Mutating a nanobody against a HIT domain-containing protein

The nanobody covers a surface made mostly of loops, along with a little helix and strand, on a HIT domain-containing protein from Sar. This patch mixes nonpolar side chains with charged ones and exposed backbone. Every structure and binding effect described here comes from computation, not experiment.

Target sequence: MLGAGVRDTDPPTLFDKIISGEIPAAIVKQDDKMMAFKDINPAGPAHVLIIPKDRNGLTRLGKASVEHKEILGHLMVTAAEISNDKSLGFGDGARIVVNDGPDGGQEVMHLHVHVIGGRAMQWPPG

Starting binder sequence: QVKLQESGGGLVQPGGSLRLSCASSVPVSTNFTFGWYRQAPGKQRELVAGITPNGDTFYADSVKGRFTISRDDAKNTVFLQMNSLTTEDTAVYYCNALAIRGSKYSLYWGQGTQVTVSS

Computed backbone of the complex, before any changes:
């Protein structure tokens, strides 16, 4: 049979609905592989989420393998670009966070990278 | 249970202005992001503008500099000021209200108001 490509069997996530436009989001950057948008419940004066448009098994960072090197690198480069963008409220660095699984406090099972800044970040983080 | 009612649409000449209103049954300064979307015939509904609970605004590239979203907390109303209109702005305009908590969300839509830009 023609293969439809193996995809996640999980239901569409909140982020899939943002990608499709069903749910509105303040998109700050995107390309064919990723979307970056402002968090509606920010943890600081500047807070952006970066997601892969195709989950490709990345329900969480803990599912990553060598096949994901290119997309993960792209997400981190995008985080660097966003953290340098003064128009978004960044300037003197940011905290870049991936919450992985329950102990990491992950609530949406779609890999996402937080870029949080616009203020001094406290240590330890939590 | 959130009820949204749009008004202010109509026929306008290119270069003209319109102000859309969205009356909300809930306070516009609560946990909801309010947005304006539009849908032209044969096209997908697209985001036009949004305003978050803390007052941050965002716009589609196609309307930046021409459209302004705002809200009036006393009137429970969100507005879209549309200036320098072109025929490409012709569409049904919808207001919505979005709340996100964790992995869950609530999304409410108004019925829409027609904006027609033609000479």
């Amino acid at each position: 049979m023609l293969g439809a490509g193996v995809r996640d069997t999980d239901p569409p996530t909140l982020f899939d609905k943002i990608i499709s436009g069903e749910i509105p989001a303040a998109i700050v950057k995107q390309d064919d592989k990723m979307m970056a948008f402002k968090d509606i419940n920010p943890a600081g004066p500047a807070h952006v989420l970066i997601i892969p448009k195709d989950r490709n098994g990345l329900t969480r960072l803990g599912k990553a393998s060598v096949e994901h090197k290119e997309i993960l690198g792209h997400l981190m480069v995008t985080a660097a670009e966003i953290s340098n963008d003064k128009s978004l409220g960044f300037g003197d660095g940011a905290r870049i966070v991936v919450n992985d699984g329950p102990d990491g406090g992950q609530e949406v099972m779609h890999l996402h990278v937080h870029v949080i800044g616009g203020r001094a970040m406290q240590w330890p983080p939590g | 249970q959130v009820k949204l009612q749009e008004s202010g649409g109509g026929l306008v000449q290119p270069g003209g202005s319109l102000r859309l209103s969205c009356a909300s049954s809930v306070p516009v300064s609560t946990n909801f992001t309010f947005g304006w979307y539009r849908q032209a015939p044969g096209k997908q509904r697209e985001l036009v503008a949004g305003i978050t609970p803390n007052g941050d605004t965002f716009y589609a590239d196609s309307v930046k500099g021409r459209f302004t979203i705002s809200r009036d907390d006393a009137k429970n109303t969100v507005f879209l000021q549309m200036n320098s209109l072109t025929t490409e702005d012709t569409a049904v305009y919808y207001c919505n209200a979005l709340a996100i908590r964790g992995s869950k969300y609530s999304l409410y839509w108004g019925q829409g108001t027609q904006v027609t830009v033609s000479s």

Residues are numbered sequentially along each chain, not by an antibody scheme, and all mutations are in the binder. At the start, its CDR3 loop lies against target L14, K17, I23, P24, I40, N41 and V108. Binder F58 in CDR2 covers target A25 and A26, while framework Y37 meets target G21 and P24. Each mutant is made from, and compared with, the best design so far.

1. What does G102S in CDR3 do? Result: It is predicted to weaken binding greatly. The glycine only grazes target L14, E107 and V108, and with serine the binder cannot be placed reliably. The loop may need glycine's flexibility or small size here.

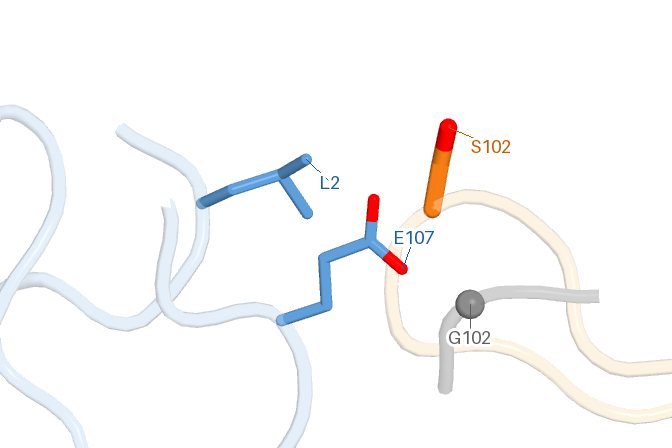
G102S with target L2 and E107, showing the old residue in gray, the new in orange and the target's in blue. The close-ups each come from a single predicted structure, whose polar contacts are dashed; the text follows the consensus of the predictions, so the two can differ.

2. How does I100D in CDR3 fare? Result: This mutant ranks far lower. The isoleucine rests against target L14 and I40, and its backbone hydrogen-bonds to target N41. The aspartate version has no dependable pose, plausibly because burying a charge between nonpolar side chains is costly.

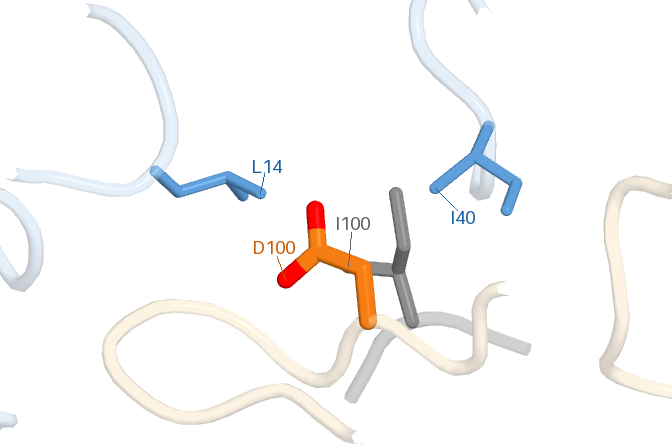
I100D with target L14 and I40.

3. What follows from G102E? Result: A large reduction in affinity is expected. Glycine's light contacts give way to an uncertain pose. Repulsion from target E107 is possible, but neutral serine also fares badly, so losing glycine is the simpler explanation.

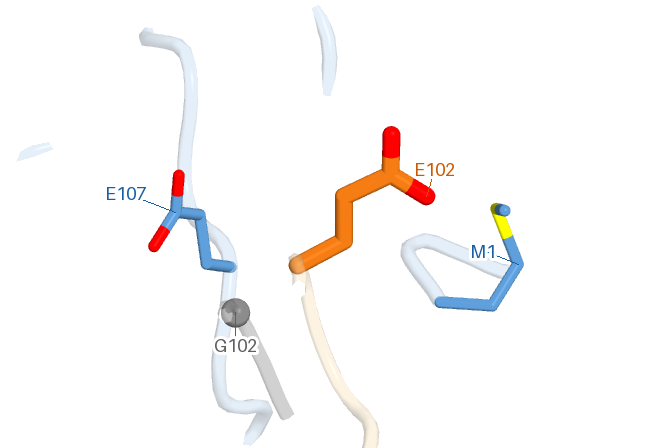
G102E with target M1 and E107.

4. How does L98M+I100F+Y105R, all in CDR3, compare? Result: It is far inferior by the score. Binder L98 originally contacts target I23 and P24, and binder I100 contacts target L14 and I40. Binder Y105 lies along target L14, K17 and I23, hydrogen-bonding to the lysine. The mutant has no reliable placement, perhaps because this largely nonpolar cluster is disrupted, but no single mutation can be blamed.

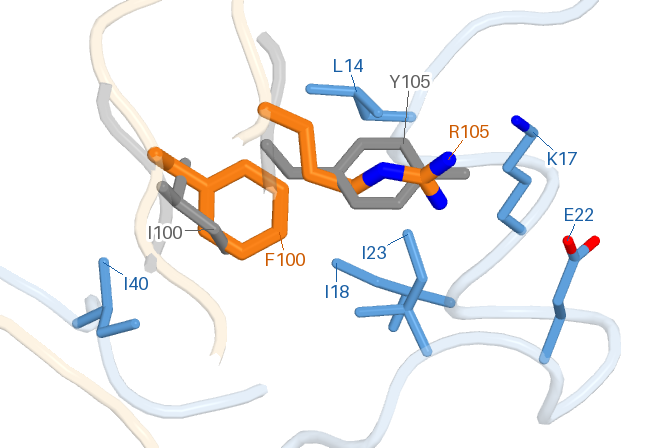
I100F and Y105R with target L14, K17, I18, E22, I23 and I40.

5. What is the effect of L98I? Result: It is predicted to be tolerated, ranking about the same, and is not kept. Isoleucine meets target I23 and P24 just as leucine does, consistent with their equal size and similar chemistry.

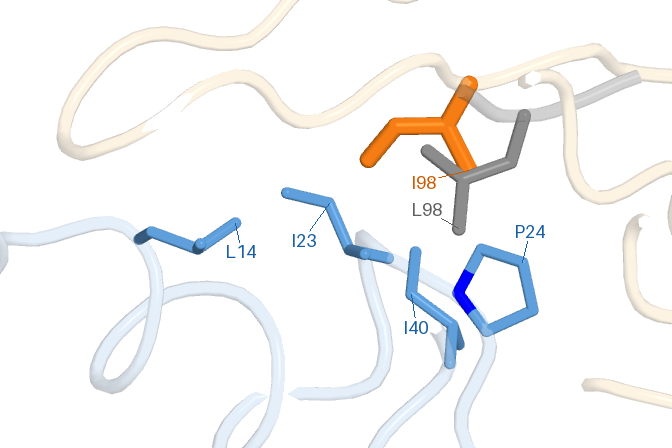
L98I with target L14, I23, P24 and I40.

6. Where does T33R+L98I+Y105W rank? Result: It ranks far lower. Binder T33 in CDR1 originally brushes target I40, while the other two positions flank target I23. The new contacts cannot be assigned with confidence. Since L98I alone is tolerated, suspicion falls on the bulkier arginine, the tryptophan or the combination.

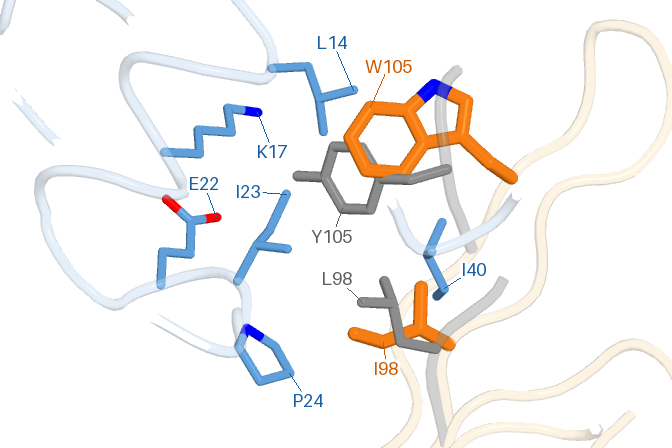
Y105W and L98I, laid onto the earlier design's pose, with target L14, K17, E22, I23, P24 and I40.

7. What does Y105F do? Result: It is predicted to weaken binding. Phenylalanine retains the ring that lies on target L14, K17 and I23 but cannot form tyrosine's hydrogen bond to K17. The hydroxyl seems useful, though the mutant's pose is too uncertain to show that this bond is the reason.

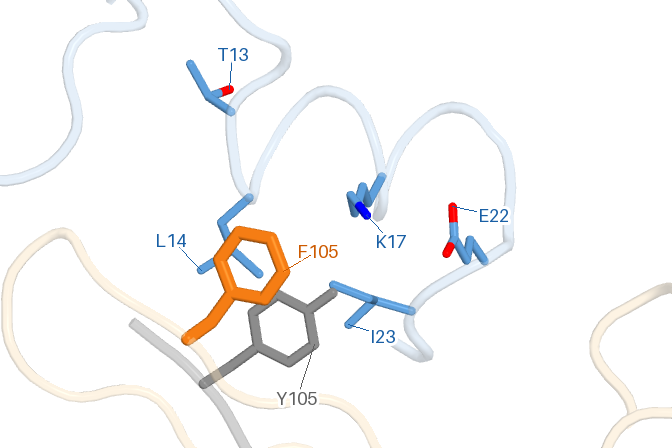
Y105F with target T13, L14, K17, E22 and I23.

8. How does N31L+D56E+S103G, one mutation in each CDR, fare? Result: The set is predicted to be very damaging. Of the original residues, only S103 has a steady contact, with target V108, and the mutant lacks a trustworthy pose. Removing that serine may matter, but its effect cannot be separated from the others.

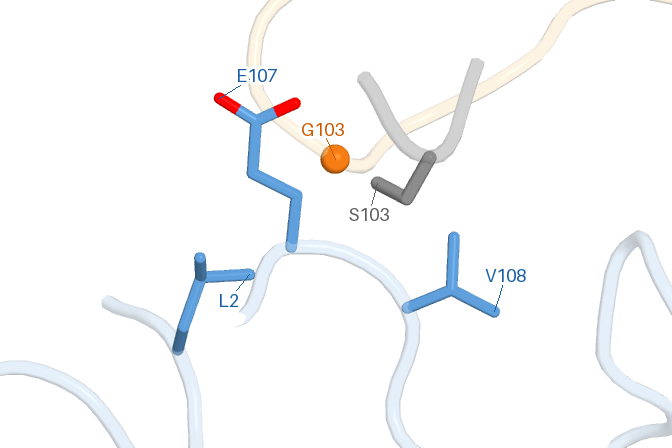
S103G with target L2, E107 and V108.

9. What happens with S103W? Result: It is expected to reduce affinity. Serine sits against target V108, whereas tryptophan leaves the binder's placement unresolved. Its large ring may fit poorly beside this target loop.

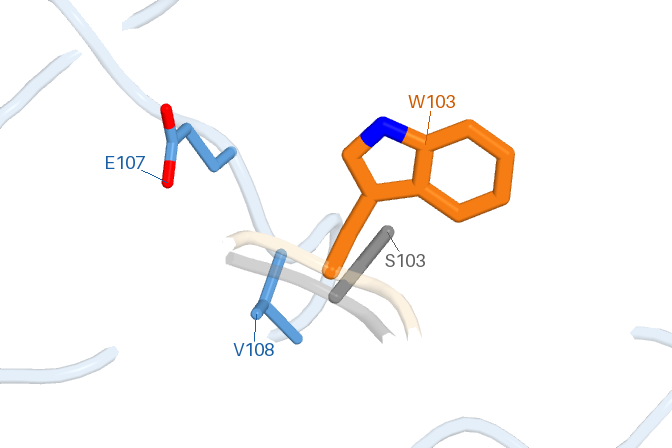
S103W with target E107 and V108.

10. How does L98V compare? Result: It is far superior by the score and becomes the best design so far. Valine keeps the contacts with target I23 and P24. Binder T33 and L47 now also press against P24, and binder N96 hydrogen-bonds to the backbone of target E22, although the bond from binder Y105 to target K17 disappears. A side chain one carbon smaller may let its neighbors settle closer to the target loop.

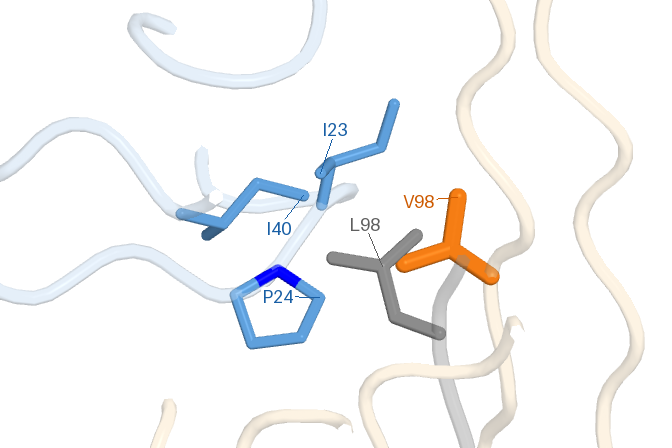
L98V with target I23, P24 and I40.

11. With V98 in place, what does F58Y+G102A+S103D do? Result: It is predicted to weaken binding sharply. Beforehand, binder F58 covers target P24, A25 and A26, and binder G102 and S103 lie by target V108. Afterward no credible pose emerges. This fits the earlier losses on replacing G102, though the other mutations may contribute.

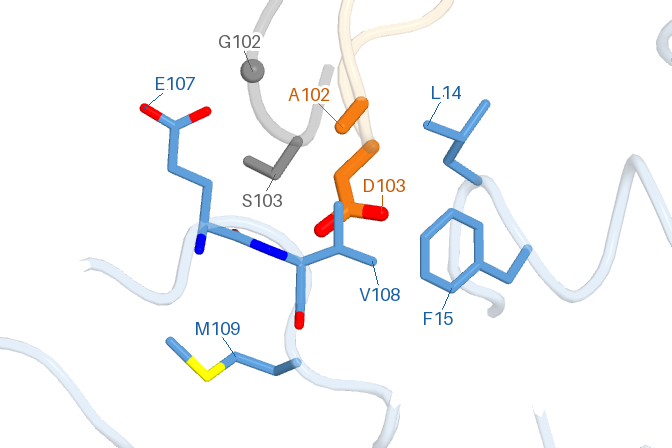
S103D and G102A, laid onto the earlier design's pose, with target L14, F15, E107, V108 and M109.

12. Where does I100Y+G102N+S103N rank? Result: It ranks lower than the best design so far. Tyrosine preserves the contacts with target L14 and I40, binder N102 loses glycine's light touches, and binder position 103 shifts from target V108 to E107. Binder P53 gains contact with target I40 and binder D56 forms a salt bridge with target K38, but the bond from binder N96 to target E22 is lost. Added contacts evidently do not guarantee a better design.

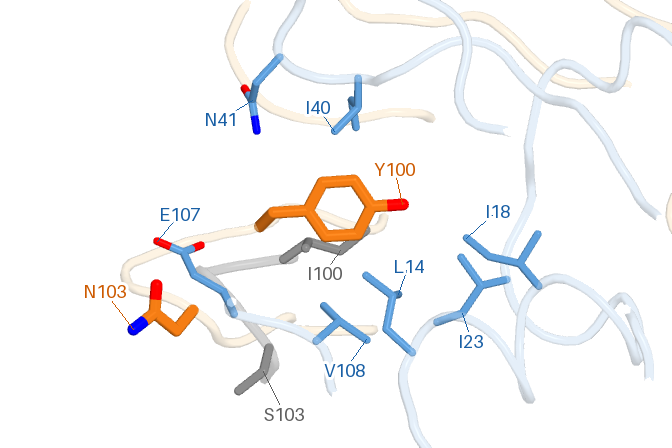
I100Y and S103N with target L14, I18, I23, I40, N41, E107 and V108.

13. What is the effect of S103T? Result: The mutant is inferior by the score. Threonine reaches target E107 as well as V108, while binder I100 loses contact with target I40. The extra methyl group may nudge CDR3, although these contacts do not clearly explain the drop.

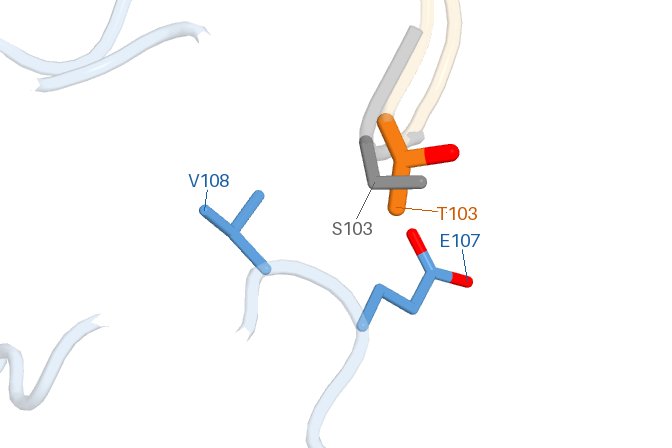
S103T with target E107 and V108.

14. How does K104D in CDR3 fare? Result: Predicted binding is essentially unchanged, and the mutation is not kept. Neither lysine nor aspartate makes lasting contact with the target, which probably explains why reversing the charge matters so little.

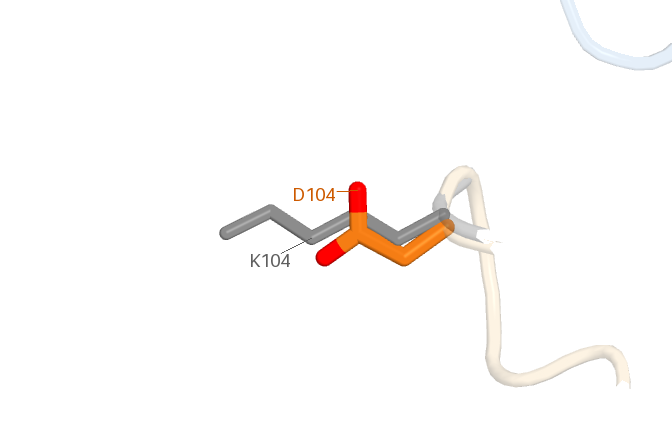
K104D, with no target residue close enough to draw.

15. What follows from T52Y in CDR2? Result: It is expected to enhance affinity greatly and is carried forward with L98V. Threonine only skims target I40. Tyrosine lies against target A25, A26, K38 and I40 and hydrogen-bonds to the backbones of A26 and K38. Contact with target I40 is also gained by binder P53 and lost by binder I100. The ring probably fills unused space while its hydroxyl links two stretches of target backbone.

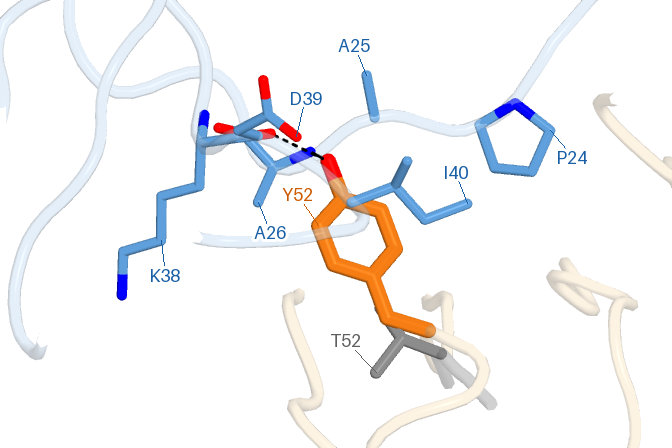
T52Y with target P24, A25, A26, K38, D39 and I40.

16. How does N31H+D56V+A99R, spanning the three CDRs, compare? Result: It is predicted to be advantageous, and all three mutations are kept. Binder positions 31 and 99 have no stable target contact before or after, and position 56 goes from none to a faint touch on target K38. The contacts do not explain the gain, and no one mutation can be credited.

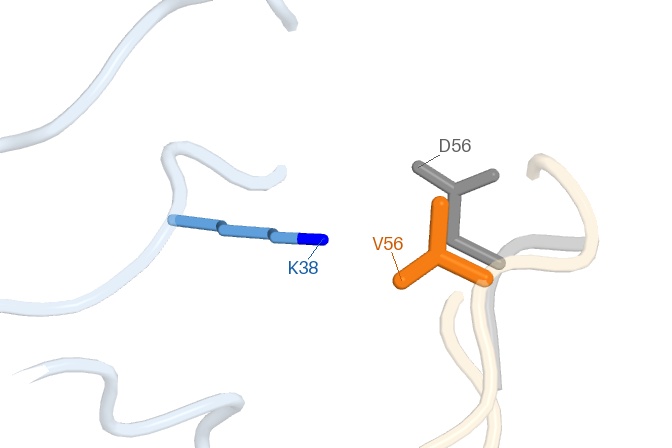
D56V with target K38.

17. What does Y52E do? Result: It is predicted to be highly damaging. Glutamate retains only the contact with target I40, giving up A25, A26, K38 and the backbone hydrogen bonds. It forms no salt bridge with target K38, suggesting that this site suits a hydroxyl-bearing ring better than a negative charge.

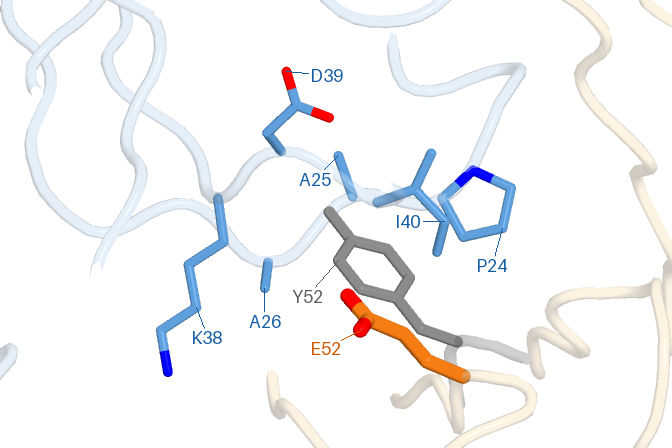
Y52E with target P24, A25, A26, K38, D39 and I40.

18. Where does V98F rank? Result: It ranks lower, so valine stays. Phenylalanine keeps target I23 and reaches L14 and I40 but leaves P24, and binder S103 loses contact with target V108. The ring probably pushes the interface out of its close fit, in keeping with valine outranking leucine.

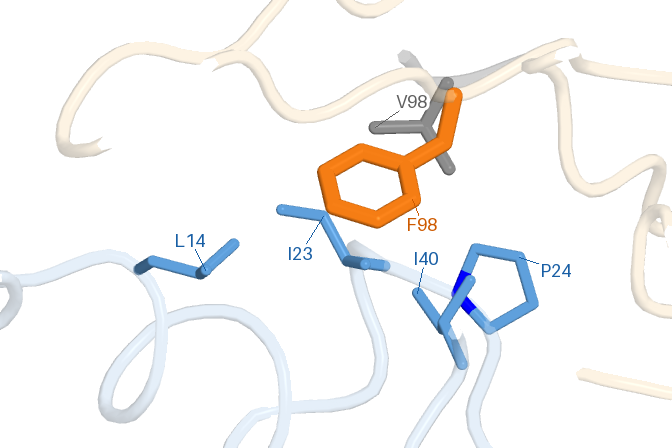
V98F with target L14, I23, P24 and I40.

The best design overall is mutant 16, which carries N31H+T52Y+D56V+L98V+A99R. It ranks far higher than the start, and its interface is predicted with confidence.

Final binder sequence: QVKLQESGGGLVQPGGSLRLSCASSVPVSTHFTFGWYRQAPGKQRELVAGIYPNGVTFYADSVKGRFTISRDDAKNTVFLQMNSLTTEDTAVYYCNAVRIRGSKYSLYWGQGTQVTVSS

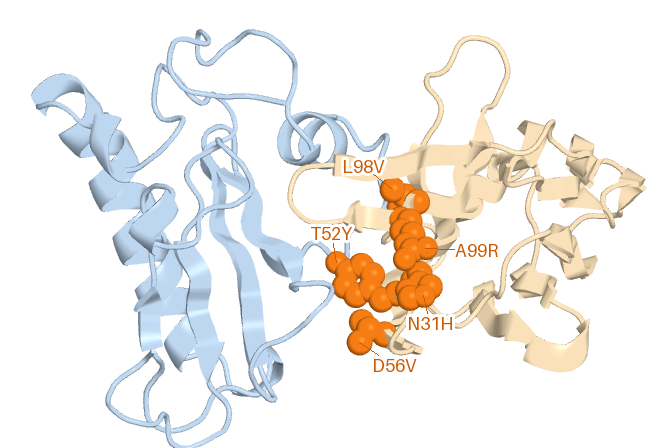
The final complex, with the target in pale blue, the binder in pale orange and side chains that differ from the start as orange spheres.

What does this target want from a binder? The predictions favor a close fit around the target loop from G21 to A26. A small nonpolar valine at binder position 98 suits target I23 and P24, with binder T33, Y37, L47 and F58 also surrounding the proline. Binder Y37 and N96 hydrogen-bond to the loop's backbone, and binder L107 rests against target E22. At binder position 52, tyrosine is favored, joining this loop to target K38 and I40 through packing and backbone hydrogen bonds.

Along CDR3, the predictions favor keeping nonpolar I100 against target L14, glycine at 102, a small serine at 103 beside target V108, and tyrosine at 105 across target L14, K17 and I23. Binder H31, V56 and R99 are supported only as a group, while position 104 tolerates a charge reversal. The changes to avoid in the binder are a negative charge at 52 or 100, a bulky ring at 98, a side chain at 102, a larger residue at 103 and loss of the hydroxyl at 105.